# Mutational analysis of a nanobody designed against a STAS/SEC14 domain

The target was a STAS/SEC14 domain-containing protein from Bacteroidota.

Target sequence: MDYSIKIDHDNKIIRYRHTGIIKKEDIGNAWESFLKMEEFTKSGYNLLSDYRNSTFDIGVKDVDSVSESMKSFKTFIEGKKQSLILDDGFSTAISVLFVDKVYKKTGFRVKVFSTEEAALRWLLG

Starting nanobody, numbered sequentially along the chain: QWQLVESGGGLVQAGGSLRLSCTASGFTISNFAMGWYRQTAGNEREWVAAIFDDGRAFYADSVKGRFTISRDNAKNTVYLQMNSLKPEDTAVYYCAATDLETGLRGRDDYYWGQGTPVTVSS

Computed backbone of the complex, before any changes:
Amino acid sequence: MDYSIKIDHDNKIIRYRHTGIIKKEDIGNAWESFLKMEEFTKSGYNLLSDYRNSTFDIGVKDVDSVSESMKSFKTFIEGKKQSLILDDGFSTAISVLFVDKVYKKTGFRVKVFSTEEAALRWLLG
Amino acid sequence: QWQLVESGGGLVQAGGSLRLSCTASGFTISNFAMGWYRQTAGNEREWVAAIFDDGRAFYADSVKGRFTISRDNAKNTVYLQMNSLKPEDTAVYYCAATDLETGLRGRDDYYWGQGTPVTVSS
Repeated sequence: MDYSIKIDHDNKIIRYRHTGIIKKEDIGNAWESFLKMEEFTKSGYNLLSDYRNSTFDIGVKDVDSVSESMKSFKTFIEGKKQSLILDDGFSTAISVLFVDKVYKKTGFRVKVFSTEEAALRWLLG
Repeated sequence: QWQLVESGGGLVQAGGSLRLSCTASGFTISNFAMGWYRQTAGNEREWVAAIFDDGRAFYADSVKGRFTISRDNAKNTVYLQMNSLKPEDTAVYYCAATDLETGLRGRDDYYWGQGTPVTVSS
């Protein structure tokens, strides 16, 4: 497993980092972890997801199914935020499609950034 | 056999402009996402801009407001207009293409051009 989860209590965020080729199953596994964390489910912590040095093996046709499956835990994510930090243009393009669909389906606010500074500024403001 | 060929690189003064072109052969770009990356010696290729098959464009934070990506599917060509150039924009610029339908399996799986060098003098 080439990922890490760290809890940043000072900023009340969960820091996720995953590198390499990111598959749909990896997205599902990450969400299983977040949903077991009371910091996320009860204490209102938001997510900072760092996908620098990765690409998403999740095509345009997969975006609908991923966003649709997130409806099953809408009550835990509605109104919350996630910053995505990306350093690849094609991964960014796929992610922006996901952002629009997941918000419409769940009310979960996701935004894409190329730097950690910008991602934190949005997430904390 | 497929090929991406970049052109338009060169030497330019800081504050100046260049327009890069990338023409594809052996496949049509109309169904592909197209992108520009750049590389300095000893570093991995850094993403600059990408454009969907439907024309939506995306930019790295370091170039937003200065660079514009566009495509002309009839000419099988993608462009990068670079304005307000800075010395840190000096790099070899690469054109890339990928089919977004099935996902991204690493940058080695993209179609890559051979690169065009850009030097921005201070």

All structures and binding outcomes described here were predicted by computation, and none was measured.

## 1. Position 106

With asparagine in place of Gly106 in CDR3, the mutant was predicted to underperform the starting design. The glycine backbone had hydrogen-bonded to target Thr55, whereas asparagine rested against target Ile21. Neighbouring binder Arg105 also lost its salt bridge to target Asp57, suggesting that the added side chain disturbed the loop.

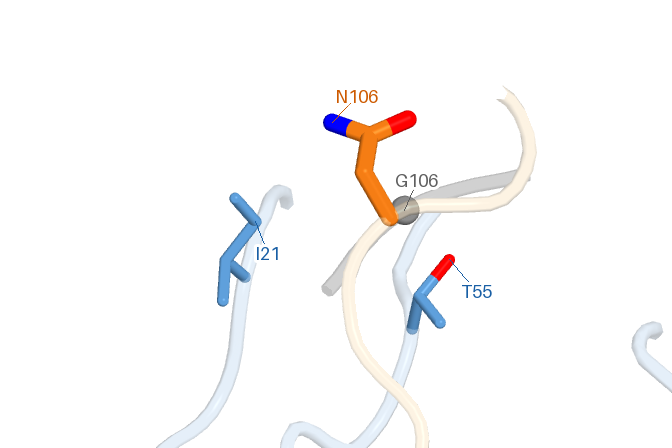
Asparagine in place of Gly106 near target Ile21 and Thr55, with the old residue in gray, the new in orange and the target's in blue. The close-ups each come from a single predicted structure, whose polar contacts are dashed; the description keeps to bonds found in a majority of the models.

## 2. Position 33

Isoleucine in place of Ala33 in CDR1 hurt predicted binding severely. It kept the contact with target Phe90 and reached target Ala93, but binder Leu104 lost its contacts with target Thr55 and Ser91. Branching close to the backbone may have crowded this site and shifted the interface.

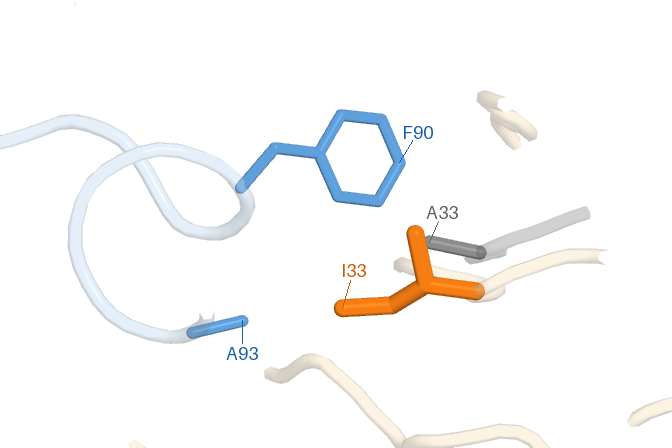
Isoleucine in place of Ala33, with target Phe90 and Ala93.

## 3. Position 35

With leucine in place of Gly35 in CDR1, modelled binding moved sharply downward. Glycine had only grazed target Phe90, and the mutant could not be placed reliably on the target. There was probably no room for leucine, although no contacts were available to confirm this.

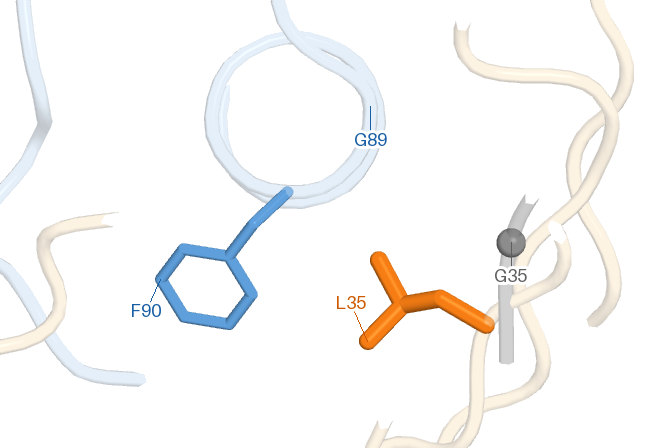
Leucine in place of Gly35, with target Gly89 and Phe90.

## 4. Positions 100 and 104

According to the model, phenylalanine in place of Leu100 and valine in place of Leu104, both in CDR3, likely diminished binding. Phenylalanine still touched target Ile94 but lacked the backbone hydrogen bond to target Val60. Valine kept a backbone bond to target Asp57 while losing target Thr55, Phe56, Phe90 and Ser91. Either mutation could have been responsible.

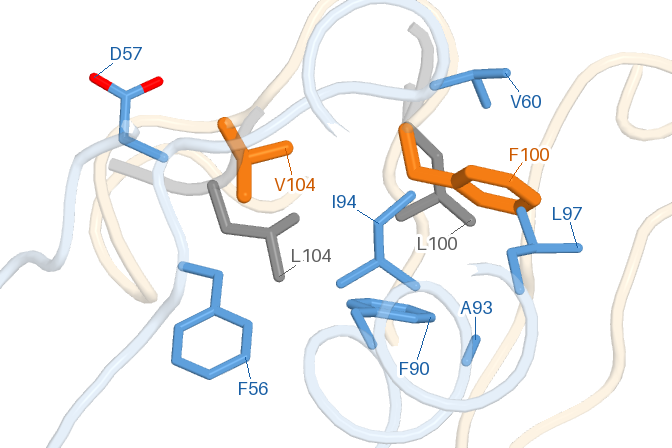
Phenylalanine in place of Leu100 and valine in place of Leu104, with target Phe56, Asp57, Val60, Phe90 and Ile94.

## 5. Position 103

The result of valine in place of Gly103 in CDR3 was poorer predicted binding. Glycine had skimmed the target loop from Phe56 to Gly59, whereas valine pressed against its Asp57. Binder Leu104 lost its backbone pairing with target Phe56 and Asp57, despite forming a different bond to the latter. Glycine's small size probably let the two main chains approach each other.

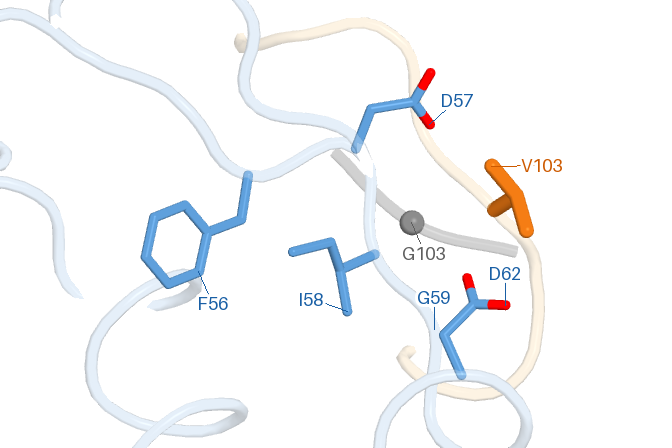
Valine in place of Gly103, with target Phe56 to Gly59 and Asp62.

## 6. Position 105

The mutant with tyrosine in place of Arg105 in CDR3 was predicted to fall far short of the current lead, still the starting design. Both side chains lay against target Asp57, but neutral tyrosine could not reproduce the salt bridge. With no other contact changing, the lost charge was the likeliest cause.

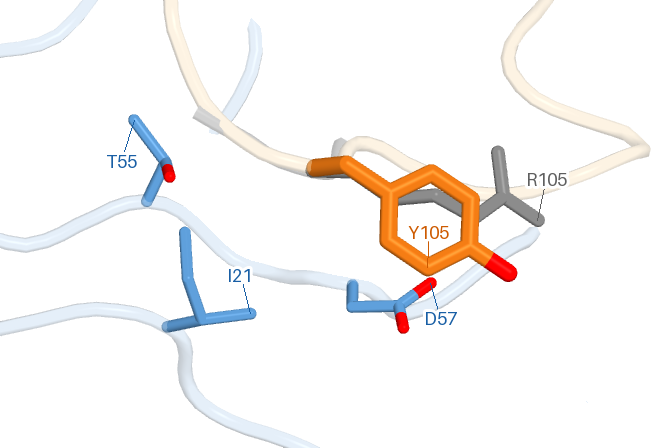
Tyrosine in place of Arg105, with target Ile21, Thr55 and Asp57.

## 7. Position 52

Leucine in place of Phe52 in CDR2 helped predicted binding, and this mutant became the current lead. Like phenylalanine, leucine met Ala93 and Leu97 on a target helix, while binder Glu101 gained backbone hydrogen bonds to target Val60 and Lys61. The smaller hydrophobic side chain may have covered the helix while letting CDR3 settle closer.

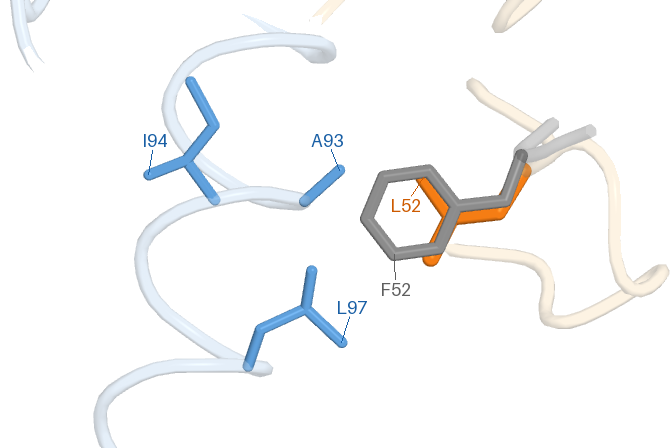
Leucine in place of Phe52, with target Ala93, Ile94 and Leu97.

## 8. Positions 52 and 106

Phenylalanine in place of Leu52, combined with serine in place of Gly106, sent computed binding steeply downward. Phenylalanine still touched target Ala93 and Leu97, but the new backbone bonds of binder Glu101 disappeared, and serine lacked glycine's hydrogen bond to target Thr55. Undoing the previous mutation presumably explained part of the decline, and serine may have added to it.

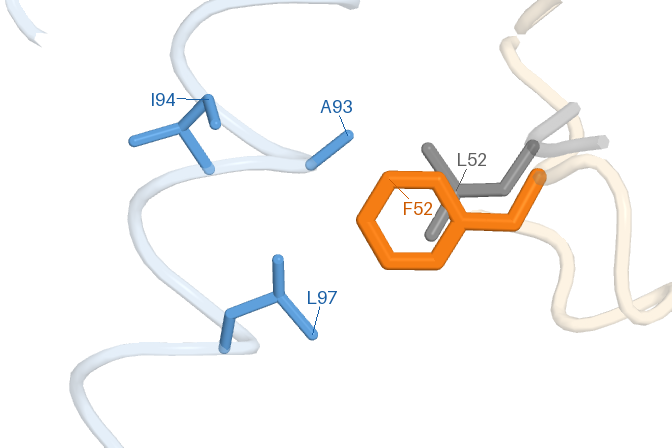
Phenylalanine in place of Leu52, with target Ala93, Ile94 and Leu97.

## 9. Positions 58 and 104

The model indicated that leucine in place of Phe58 in CDR2, together with histidine in place of Leu104, likely enhanced binding, and both were carried forward. The new leucine preserved packing against target Thr92, Ala93 and Val96. Histidine kept the backbone pairing with target Phe56 and Asp57 but gave up its predecessor's other contacts. Elsewhere, binder Tyr37 gained a hydrogen bond to target Gly89, and binder Arg56 and Asp61 reached target Val96 and Thr115, respectively. The benefit could not be assigned to either mutation alone.

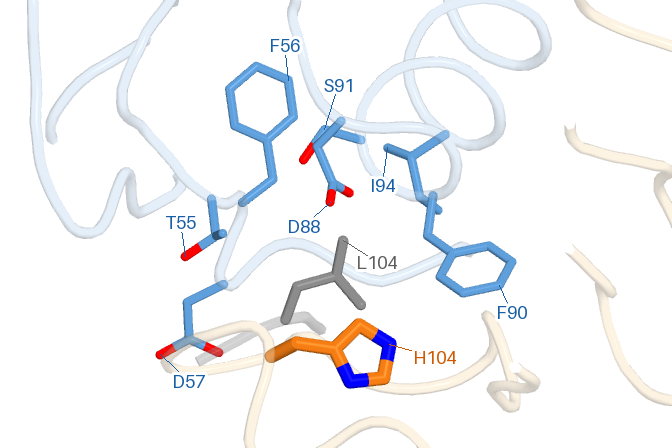
Histidine in place of Leu104, with target Thr55, Phe56, Asp57, Phe90, Ser91 and Ile94.

## 10. Positions 100 and 110

The net effect of tryptophan in place of Leu100 and leucine in place of Tyr110, both in CDR3, was much poorer predicted binding. Tryptophan extended the packing from target Ala93 to Val60, Ile94 and Leu97. Leucine, having no hydroxyl, lost tyrosine's hydrogen bond to target Asp88, and binder Asp61 lost bonds to target Ser114. Wider hydrophobic contact apparently did not offset these polar losses, though neither mutation was tested alone.

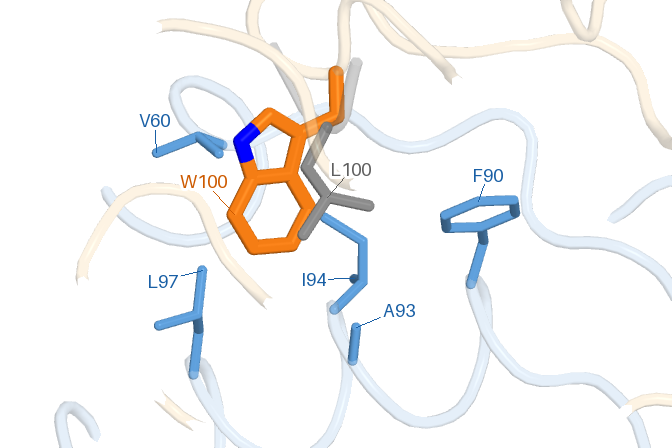
Tryptophan in place of Leu100, with target Val60, Phe90, Ala93, Ile94 and Leu97.

## 11. Positions 58 and 103

With histidine in place of Leu58 and isoleucine in place of Gly103, the mutant was predicted to underperform the current lead by a wide margin. Histidine met the same helical residues as leucine, and isoleucine leaned on target Asp57, as valine had. Other binder residues lost packing against target Ala93, Val96 and Leu97. Polarity at position 58, bulk at 103, or both could have been at fault.

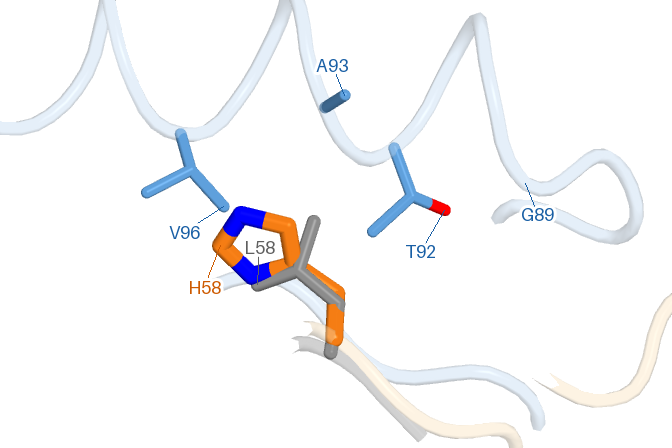
Histidine in place of Leu58, with target Gly89, Thr92, Ala93 and Val96.

## 12. Position 33

Methionine in place of Ala33 aided modelled binding and was retained in the current lead. Alanine had touched only Phe90 of the target, whereas methionine also covered Gly89. Binder Leu100 and His104 gained contact with target Phe90, although binder Ala96 lost it, and the backbone of binder Arg105 bonded to target Thr55. A flexible, unbranched chain plausibly filled space that isoleucine had fitted poorly.

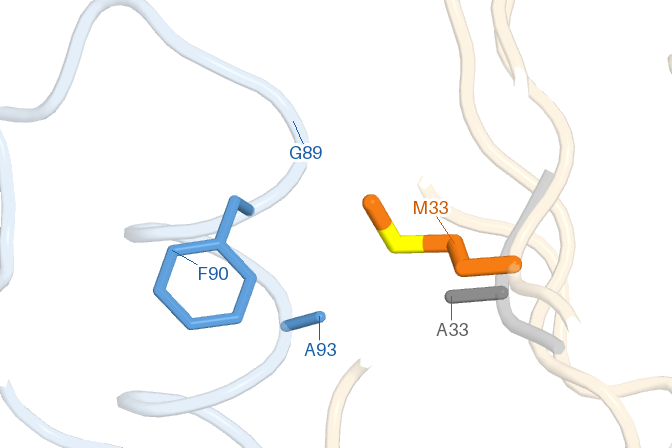
Methionine in place of Ala33, with target Gly89, Phe90 and Ala93.

## 13. Positions 101 and 106

For isoleucine in place of Glu101 with leucine in place of Gly106, both in CDR3, the predicted shift in binding was strongly downward. The original residues had brushed the target, at Gly59 to Lys61 and at Thr55 respectively, and neither replacement held a stable contact. Binder Leu100 and His104 lost their backbone bonds to target Val60 and Phe56, suggesting that one or both mutations reshaped the loop.

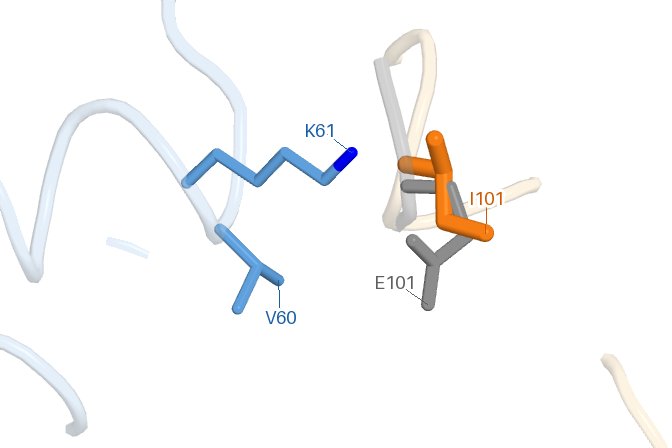
Isoleucine in place of Glu101, with target Val60 and Lys61.

## 14. Position 104

Judging by the model, arginine in place of His104 likely had little effect on binding, and histidine was kept. Arginine formed salt bridges with target Asp57 and Asp62 but lacked the backbone pairing with target Phe56, while binder Leu100 lost its bond to target Val60. The gains and losses appeared to cancel.

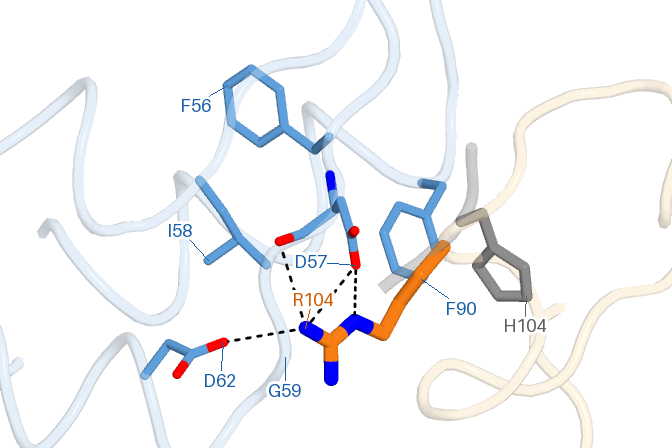
Arginine in place of His104, with target Phe56 to Gly59, Asp62 and Phe90.

## 15. Position 33

Glycine in place of Met33 resulted in poorer predicted binding. Lacking a side chain, it lost target Gly89 and scarcely reached target Phe90. Binder Ala50 and Ala96 resumed contact with these residues, but binder His104 no longer packed against the target ring, consistent with a space-filling role for methionine.

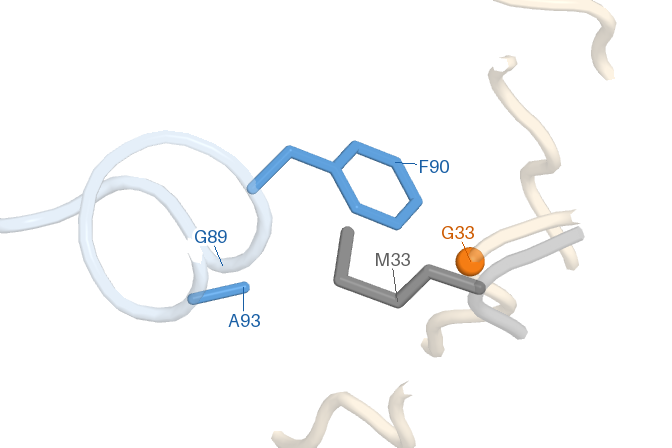
Glycine in place of Met33, with target Gly89, Phe90 and Ala93.

## 16. Position 33

The mutant with phenylalanine in place of Met33 was computed to perform below the current lead. The ring kept both target Gly89 and Phe90 and added Ala93, so lost contacts did not explain the decline. Isoleucine had also reached target Ala93, hinting that bulk in that direction was unfavourable.

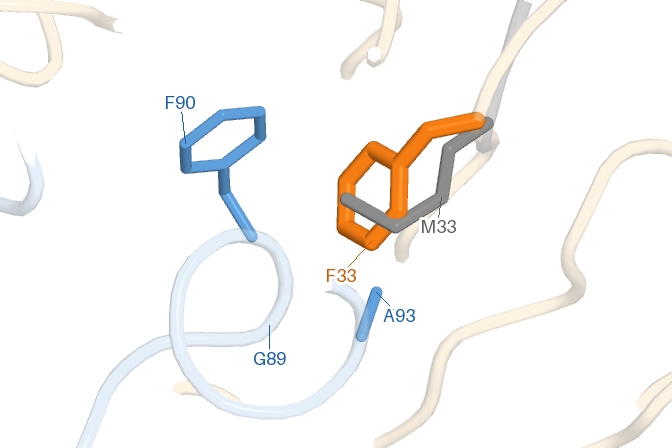
Phenylalanine in place of Met33, with target Gly89, Phe90 and Ala93.

## Final design and target preferences

The best design carried methionine in place of Ala33, leucine in place of both Phe52 and Phe58, and histidine in place of Leu104. Its interface was modelled with confidence, and it was predicted to bind far better than the starting nanobody.

Final sequence: QWQLVESGGGLVQAGGSLRLSCTASGFTISNFMMGWYRQTAGNEREWVAAILDDGRALYADSVKGRFTISRDNAKNTVYLQMNSLKPEDTAVYYCAATDLETGHRGRDDYYWGQGTPVTVSS

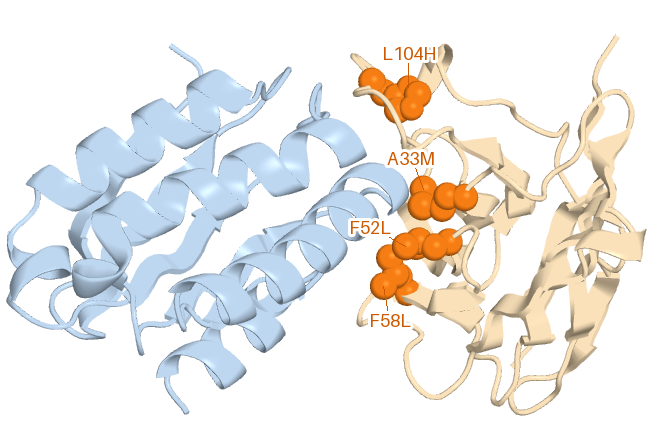
The final complex, with the target in pale blue, the binder in pale orange and the mutated side chains as orange spheres.

Against the target helix from Gly89 to Leu97, the predictions favoured flexible hydrophobic side chains of moderate size: methionine at binder position 33, leucine at 52 and, on the evidence of a double mutant, leucine at 58. Binder Trp47 covered the start of this helix, while binder Thr98, Leu100 and His104 joined Met33 around target Phe90.

Along the target's loops, they favoured complementary charges and hydrogen bonds. Binder Arg105 paired with target Asp57, binder Tyr37, Arg107 and Tyr110 engaged target Asp88, and binder Asp61 bonded to target Ser114 and Thr115. The backbone at binder positions 100 and 104 paired with target Val60 and Phe56, although arginine served about as well as histidine at 104 through different contacts.

The predictions argued against replacing the binder's glycines at 35, 103 and 106, removing the charge at 105, or placing glycine, isoleucine or phenylalanine at 33. Extra side-chain contact was generally not rewarded when it came at the expense of CDR3's backbone pairing or of the polar contacts with target Asp57 and Asp88.